Side-chain replacements in an antibody Fv designed against a DUF3006 protein

The target was a DUF3006 domain-containing protein from Bacillaceae: MGKKQAVLDRIEDGQWAVLLVGEEEKEVILPIQKVPPKSKEGDWFIVTFVEDTVSSVVLDEEKTTSMQSSIQSKLQQLKKKKQSRYKNEK

The starting Fv was: VH: EVQLVESGGGLVQPGGSLRLSCAASGFTNDDHAMNWVRQAPGKGLEWVGQIIKFNDRLTTHYAESVKGRFTISRDDSKNSLYLQMNSLKTEDTAVYYCARDDDPDALGMEYWGQGTTVTVSS VL: DIVMTQTPLSLSVTPGQPASISCKSSQSLVLSMGLTLLNWVLQKPGQSPQRLIYEASKRDSGVPDRFSGSGSGTDFTLKISRVEAEDVGVYYCMQYLKGVTFGQGTKLEIK

Folding the sequences together gives this model.
């Protein structure tokens, strides 16, 4: 029984959840009903495999929160539009 | 106990309209796929379409034979699924079943209703 | 569209003997990591359909262990190890990868 981290990349046709699993970001496609309720694109999960079959998908609340904070931080930086990428080295 | 009860079947002339209902009770999951499946007299099962709910979004899919004529909708306040059938043809004569899932680990028309009969005839 | 082909279309079996039903799909029904979107449904005389097997091989609650499903990719089999009178009806395989398509049905009768 193996566990890997995954992120919900997108939902297709209102029907299919596409997860990017592991460091290799392998696409794993599941019926949307197998993803926890209220899941959103960008949420992170722990995916459990039994004999190479997806057995469970559980929200990784800690990683989801951490990655959301990082994304929001980057968006604020882009929003404020840094006026110069070059600082005088003098 | 889980129950699905279809109603609204009847006799209708070609070109006419009819609305079927499916009342659901006893289910534990709100995010689910609900389906209409029909069976013409003496024939096999034919999928009509589905409505899928996820995070308050609704998505519909239809068999090619009914696109543009049939509309699936749902009313969660009444736990009901509907099939609006317009421009009916004699080929639409069938028993109409609703079918849905509840257990996300056991997908694919987990529960079925008793069916309601639609007869399209002159 | 995915075409589902069942064989045989009719099967007459002596009670206590095995039965086997084949279902072939025009495309692989494997979605991801072995998740196979193939179910078996039984419609007994005068009744609504009821699901027997999901994900090709998993029995629904209350389905006797004499029923077993197997297969992969495009070729699937439903077996009944010892047919009983209550098993009469029409068996359908069903795919739900692209829309939903049923096989033509296999009518099981007792000799």
């Amino acid at each position: 029984m193996g566990k890997k981290q995954a992120v919900l990349d997108r939902i297709e046709d209102g029907q299919w959840a596409v997860l990017l699993v592991g460091e290799e970001e392998k696409e794993v496609i599941l019926p949307i009903q197998k993803v926890p309720p209220k899941s959103k694109e960008g949420d992170w999960f722990i995916v459990t495999f039994v004999e190479d079959t997806v057995s469970s998908v559980v929200l990784d609340e800690e990683k989801t929160t951490s990655m959301q904070s990082s994304i929001q931080s980057k968006l604020q930086q882009l929003k404020k539009k840094k006026q110069s990428r070059y600082k005088n080295e003098k | 106990e889980v129950q699905l009860v279809e109603s609204g079947g009847g006799l209708v002339q070609p070109g006419g309209s009819l609305r079927l209902s499916c009342a659901a009770s006893g289910f534990t999951n709100d995010d689910h796929a609900m389906n209409w499946v029909r069976q013409a007299p003496g024939k096999g099962l034919e999928w009509v379409g589905q409505i899928i709910k996820f995070n308050d979004r609704l998505t519909t899919h239809y068999a090619e034979s009914v696109k543009g004529r049939f509309t699936i909708s749902r009313d969660d306040s009444k736990n009901s699924l509907y099939l609006q059938m317009n421009s009916l043809k004699t080929e639409d004569t069938a028993v109409y079943y609703c079918a849905r899932d509840d257990d996300p680990d056991a997908l694919g028309m987990e529960y079925w209703g008793q069916g309601t009969t639609v007869t399209v005839s002159s | 569209d995915i075409v589902m082909t069942q064989t045989p279309l009719s099967l007459s079996v002596t009670p206590g003997q095995p039965a086997s039903i084949s279902c072939k799909s025009s495309q692989s029904l494997v979605l991801s990591m072995g998740l196979t979107l193939l179910n078996w449904v039984l419609q007994k005389p005068g009744q609504s359909p009821q699901r027997l097997i999901y994900e090709a091989s998993k029995r629904d609650s209350g389905v006797p262990d004499r029923f077993s499903g197997s297969g992969s990719g495009t070729d699937f089999t439903l077996k009944i190890s010892r047919v009983e009178a209550e098993d009469v009806g029409v068996y359908y395989c069903m795919q739900y990868l692209k829309g939903v398509t049923f096989g033509q049905g296999t009518k099981l009768e007792i000799k």

Every structure and binding effect described here was computed, not measured. Numbering is sequential along each chain, with antibody residues labelled heavy or light.

In the starting model, heavy CDR-H2 lay against target I11, G14, Q15, I32, K38 and S39, while CDR-H3 met target P31, Q33 and K34. Light CDR-L1 covered target W16 and the strand from V28 to P31. Each variant was compared with the baseline, the best design up to that point.

1. Heavy F54W, in CDR-H2, probably left the Fv binding more tightly, according to the prediction. The phenylalanine had rested against target I11 and I32. Tryptophan kept both, reached V35 and S39, and hydrogen-bonded to the I32 backbone. Its larger ring and NH donor apparently outweighed the loss of a bond from heavy N55 to the target K38 backbone. This variant became the baseline.

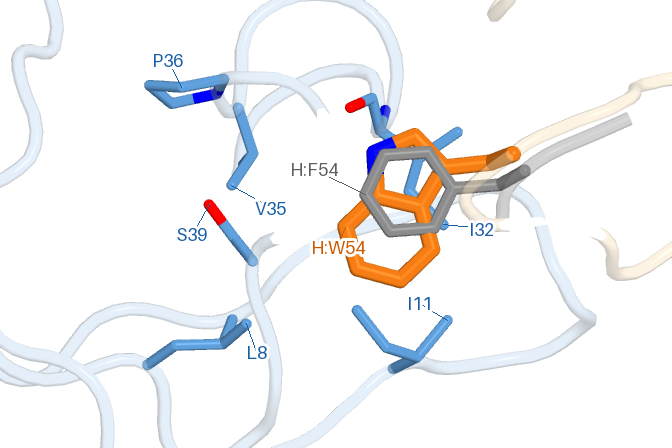
Heavy F54W with target I11, I32, V35 and S39, showing the old side chain in gray, the new in orange and target residues in blue. Each close-up shows one of several predicted models, with close polar atoms joined by dashes; a bond that most other predictions lack is treated as absent in the text.

2. Given heavy R57W, in CDR-H2, predicted binding dropped sharply. Arginine had formed a salt bridge with target E41, which a neutral indole cannot do. That loss was a plausible cause, although the variant could not be placed reliably on the target. The arginine stayed.

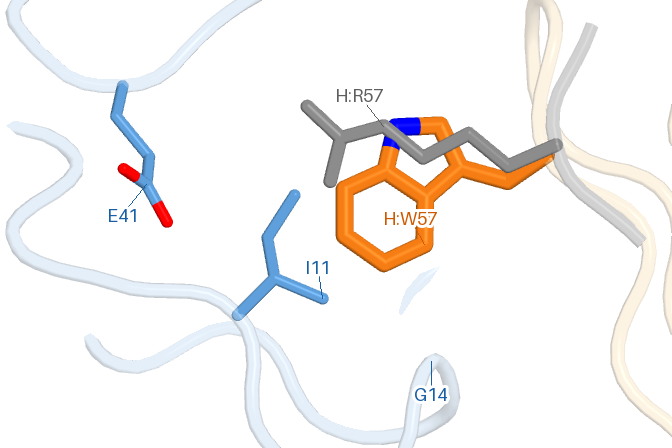
Heavy R57W with target I11, G14 and E41.

3. The variant combining heavy H32L in CDR-H1 and heavy I52P in CDR-H2 was predicted to bind far worse, and was discarded. The histidine had only grazed target Q33, while the isoleucine had leaned on target Q15. No dependable model of the new complex emerged. Proline may have distorted its loop, but the two effects could not be separated.

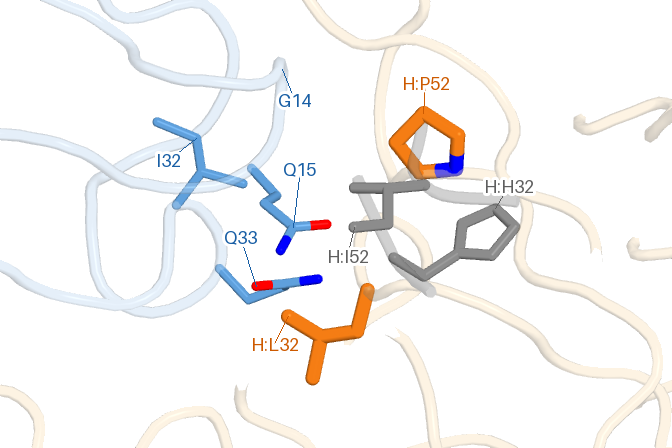
Heavy I52P and H32L with target G14, Q15, I32 and Q33.

4. Light L31D, in CDR-L1, was expected to leave the Fv binding much less tightly. Leucine had nestled among target W16, I29, L30 and P31. The aspartate's position was uncertain, but a carboxylate would presumably pay heavily to shed its water against so nonpolar a patch. Leucine was retained.

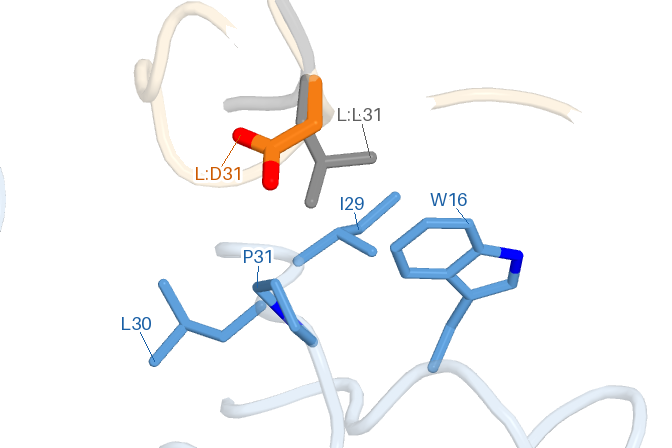
Light L31D, laid onto the earlier design's pose, with target W16, I29, L30 and P31.

5. With heavy L107I, in CDR-H3, computed binding stayed about level, and the baseline stood. Leucine had touched target P31, Q33 and K34; isoleucine reached only the first two. Heavy W54 lost its bond to target I32 and its contact with V35, and heavy P104 lost its backbone bond to target K34. Perhaps in compensation, the framework residue heavy H61 gained packing against target D13 and a hydrogen bond to Q15.

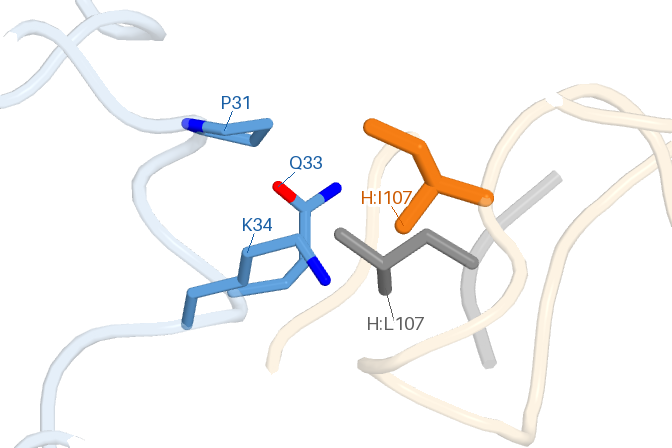
Heavy L107I with target P31, Q33 and K34.

6. As for light S32G, in CDR-L1, it was modelled as binding worse and was set aside. Serine had lain against target V28 and I29 and hydrogen-bonded to the I29 backbone, whereas glycine made no persistent contact. Heavy N55 recovered its bond to target K38, but that seemingly did not make up for a looser hold on the strand.

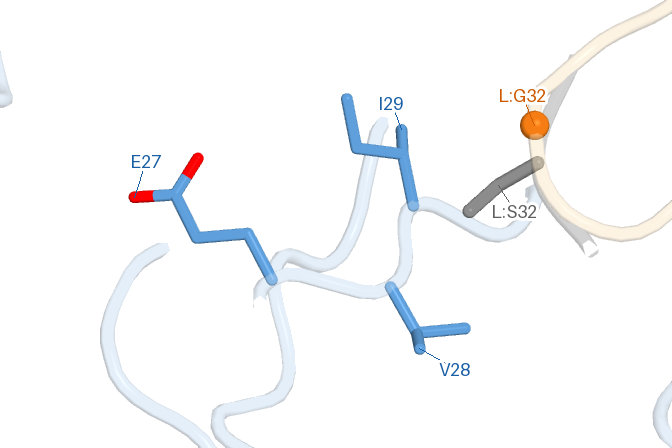
Light S32G with target E27, V28 and I29.

7. Heavy N55E in CDR-H2, together with heavy D105E in CDR-H3, was predicted to leave the Fv binding less tightly. Heavy position 55 traded a bond to the target S39 backbone for one to K38. Heavy position 105, previously just brushing target K34 and S55, formed a salt bridge with K34. Among other shifts, heavy W54 lost its bond to target I32. Neither replacement could be blamed on this variant alone, and neither was kept.

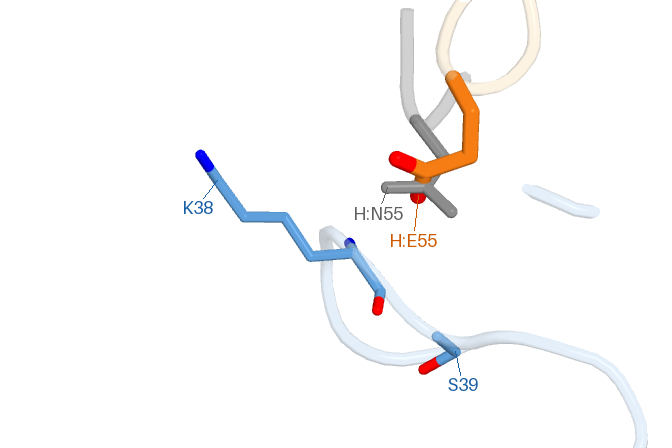
Heavy N55E with target K38 and S39.

8. Given heavy D31N and A33S, both in CDR-H1, predicted binding rose, and the pair entered the baseline. Both positions were peripheral: heavy 31 went from skimming target P37 and K38 to skimming P37 alone, and heavy 33 remained just within reach of target Q33. Heavy N55 regained its bond to the target K38 backbone. The direct contacts did not explain the gain, and neither replacement was tested alone.

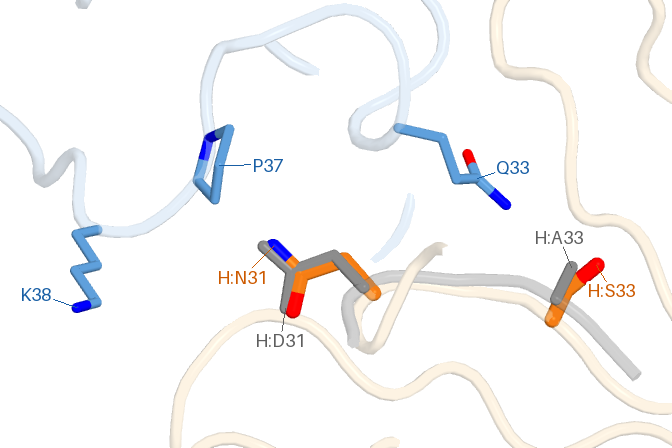
Heavy D31N and A33S with target Q33, P37 and K38.

9. The light S32L variant was computed to bind far worse, so serine stayed. Leucine had no hydroxyl to offer the target I29 backbone and may also have crowded the strand, although no trustworthy placement was found to confirm this.

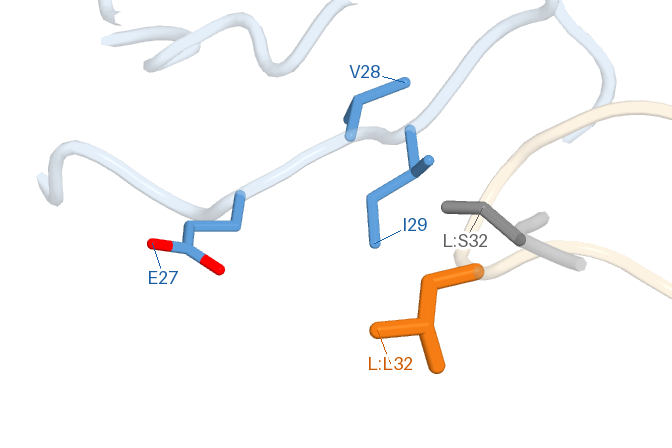
Light S32L with target E27, V28 and I29.

10. Light S32F was expected to leave the Fv binding much less tightly, and was rejected. Its position on the target was likewise unresolved. With glycine, leucine and phenylalanine all faring worse than serine, the spot beside target I29 appeared to need both small size and a hydrogen-bonding group.

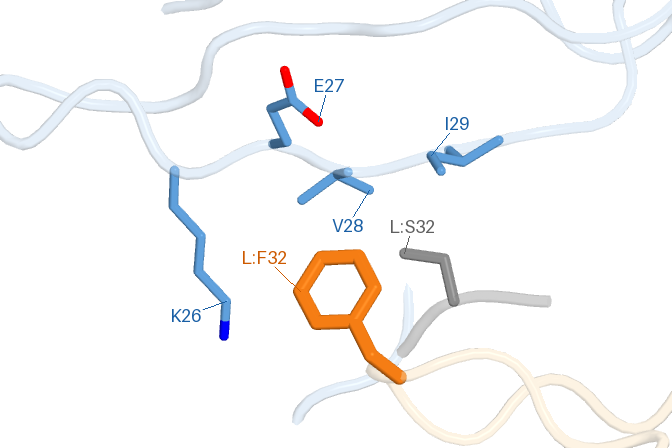
Light S32F, laid onto the earlier design's pose, with target K26, E27, V28 and I29.

11. With heavy N55M, modelled binding dropped steeply. Asparagine had hydrogen-bonded to the backbone of target K38 and S39. Methionine merely rested against K38, and heavy W54 lost its bond to target I32. This target loop seemed to need a polar partner that a thioether could not imitate, and asparagine remained.

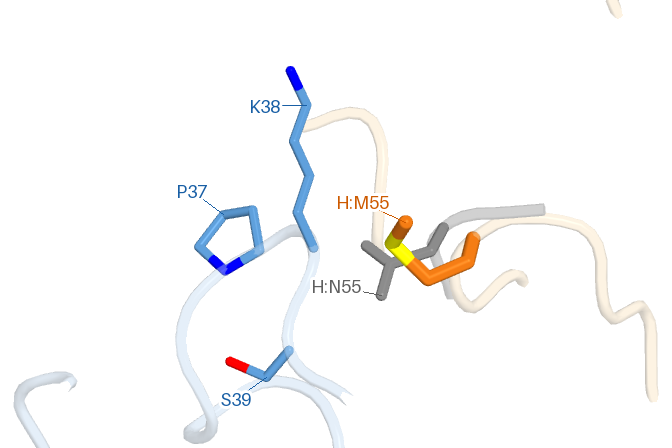
Heavy N55M with target P37, K38 and S39.

12. The heavy D105N variant was predicted to bind about the same, and was not adopted. In the current baseline, the aspartate formed a salt bridge with target K34, a residue the neutral amide scarcely reached. The bridge apparently contributed little, as often happens when water competes for an ion pair.

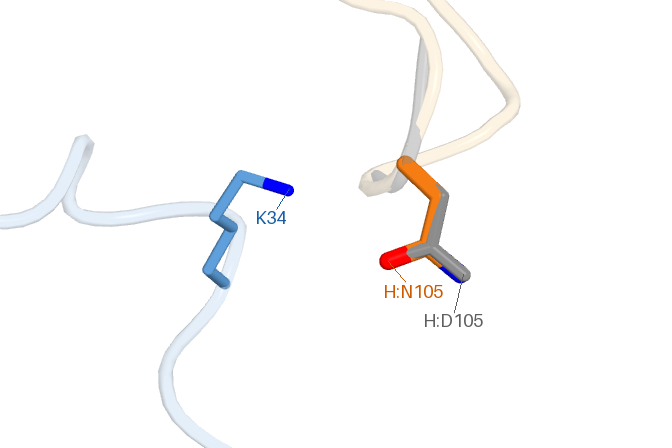
Heavy D105N with target K34.

13. Heavy D105E, by the calculation, left the Fv binding about as tightly, and the baseline was unchanged. The longer acid preserved the salt bridge with target K34. This made heavy N55E the likelier source of the decline in variant 7, though the baseline had changed in between.

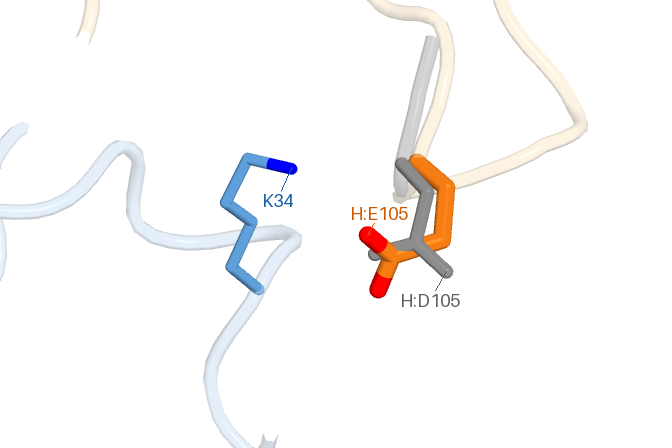
Heavy D105E with target K34.

14. Given heavy R57Y along with light L97Y in CDR-L3, predicted binding fell a long way, and both were dropped. The arginine had paired with target E41, and the leucine had lightly touched target W16. The new geometry was too uncertain to interpret. Losing the positive charge echoed variant 2, but the light-chain tyrosine could also have contributed.

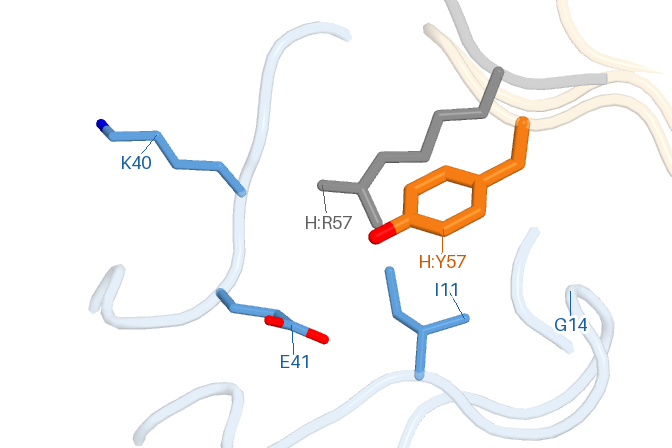
Heavy R57Y with target I11, G14, K40 and E41.

15. As for light L31F, it was computed to bind far worse, and leucine was kept. Phenylalanine touched the same target residues, W16, I29, L30 and P31, while heavy P104 lost contact with target Q33 and light M33 with target D52. Those changes hardly explained so large an effect. Possibly the flat, rigid ring fitted the patch less well than a branched aliphatic chain.

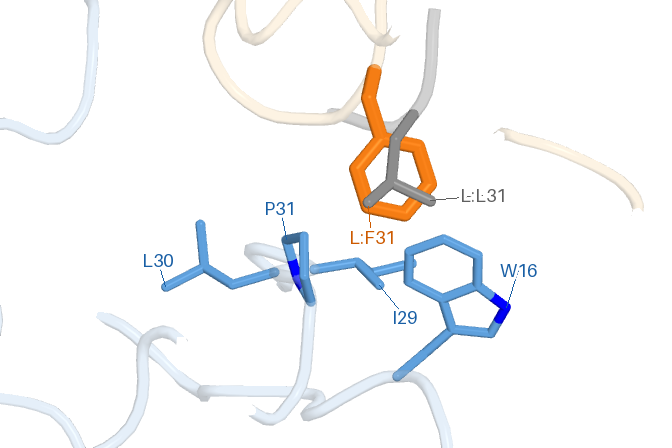
Light L31F with target W16, I29, L30 and P31.

16. Heavy H32D was predicted to leave the Fv binding much less tightly, and was discarded. Histidine's glancing contact with target Q33 offered no explanation, and the variant had no reliable binding geometry. Since variant 3 also removed this histidine, it may have helped to support the loop's shape.

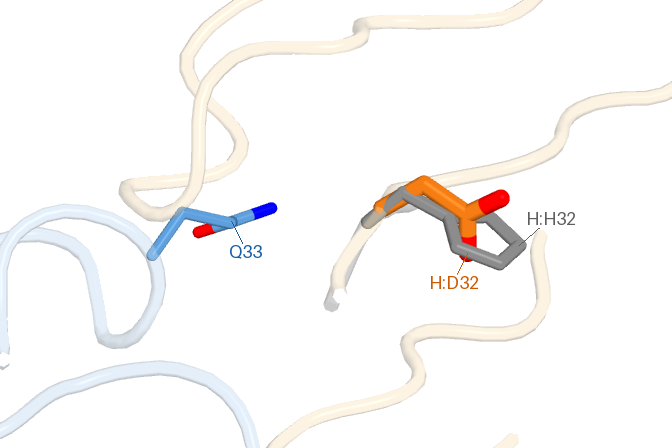
Heavy H32D, laid onto the earlier design's pose, with target Q33.

17. With light M33S, in CDR-L1, computed binding rose, and the replacement was kept. Methionine had lain against target V28, F49 and D52. Serine instead hydrogen-bonded to the I29 backbone, touched L30 and V54, and made a main-chain-to-main-chain bond with V54. Light L97 settled against target W16, while packing was lost between heavy P104 and target Q33 and between light S32 and target I29. The smaller residue probably let the loop approach the strands closely enough to form the new bonds.

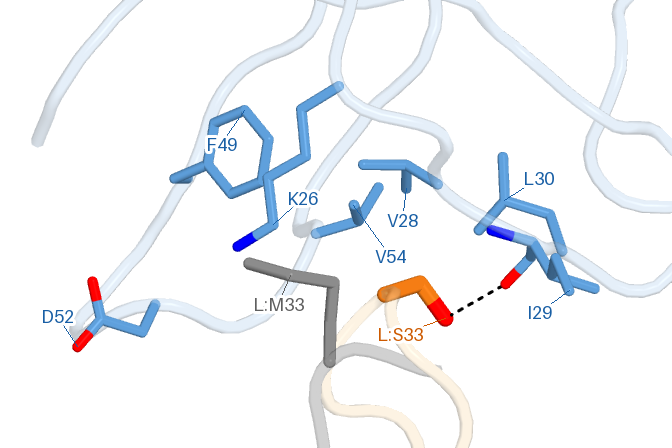
Light M33S with target V28, I29, L30, F49, D52 and V54.

Variant 17 was the best design overall. It carried heavy D31N, A33S and F54W with light M33S, and was predicted to bind far better than the starting Fv, through a confidently modelled interface.

Its sequence was: VH: EVQLVESGGGLVQPGGSLRLSCAASGFTNDNHSMNWVRQAPGKGLEWVGQIIKWNDRLTTHYAESVKGRFTISRDDSKNSLYLQMNSLKTEDTAVYYCARDDDPDALGMEYWGQGTTVTVSS VL: DIVMTQTPLSLSVTPGQPASISCKSSQSLVLSSGLTLLNWVLQKPGQSPQRLIYEASKRDSGVPDRFSGSGSGTDFTLKISRVEAEDVGVYYCMQYLKGVTFGQGTKLEIK

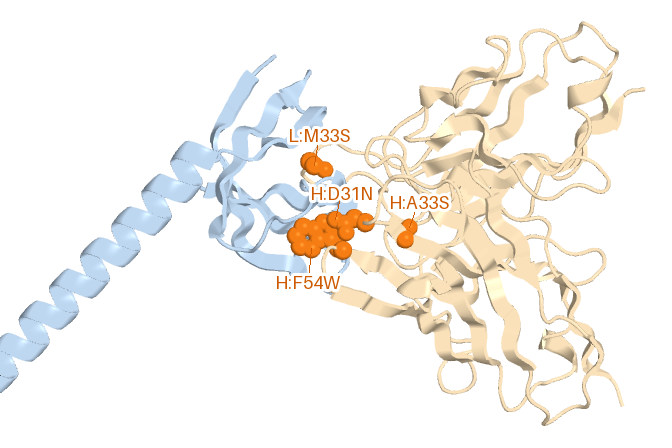
The whole final complex, with the target in pale blue, the Fv in pale orange and side chains that differ from the start as orange spheres.

Taken together, the predictions favored a binder that combined fitted nonpolar contacts with hydrogen bonds to the target's backbone. On the heavy chain, that meant tryptophan at 54 against target I11, I32 and V35, asparagine at 55 for the backbone of target K38 and S39, and arginine at 57 opposite target E41. On the light chain, it meant leucine at 31 on the patch around target W16, followed by serines at 32 and 33 for the backbone of target I29 and V54. Heavy N31 and S33 were favored as a pair, while heavy 105 and 107 tolerated conservative replacements.

The predictions argued against an acid or an aromatic ring at light 31, glycine or bulk at light 32, methionine and probably glutamate at heavy 55, and aromatics at heavy 57. They also favored leaving heavy H32 alone, however little of the target it touched.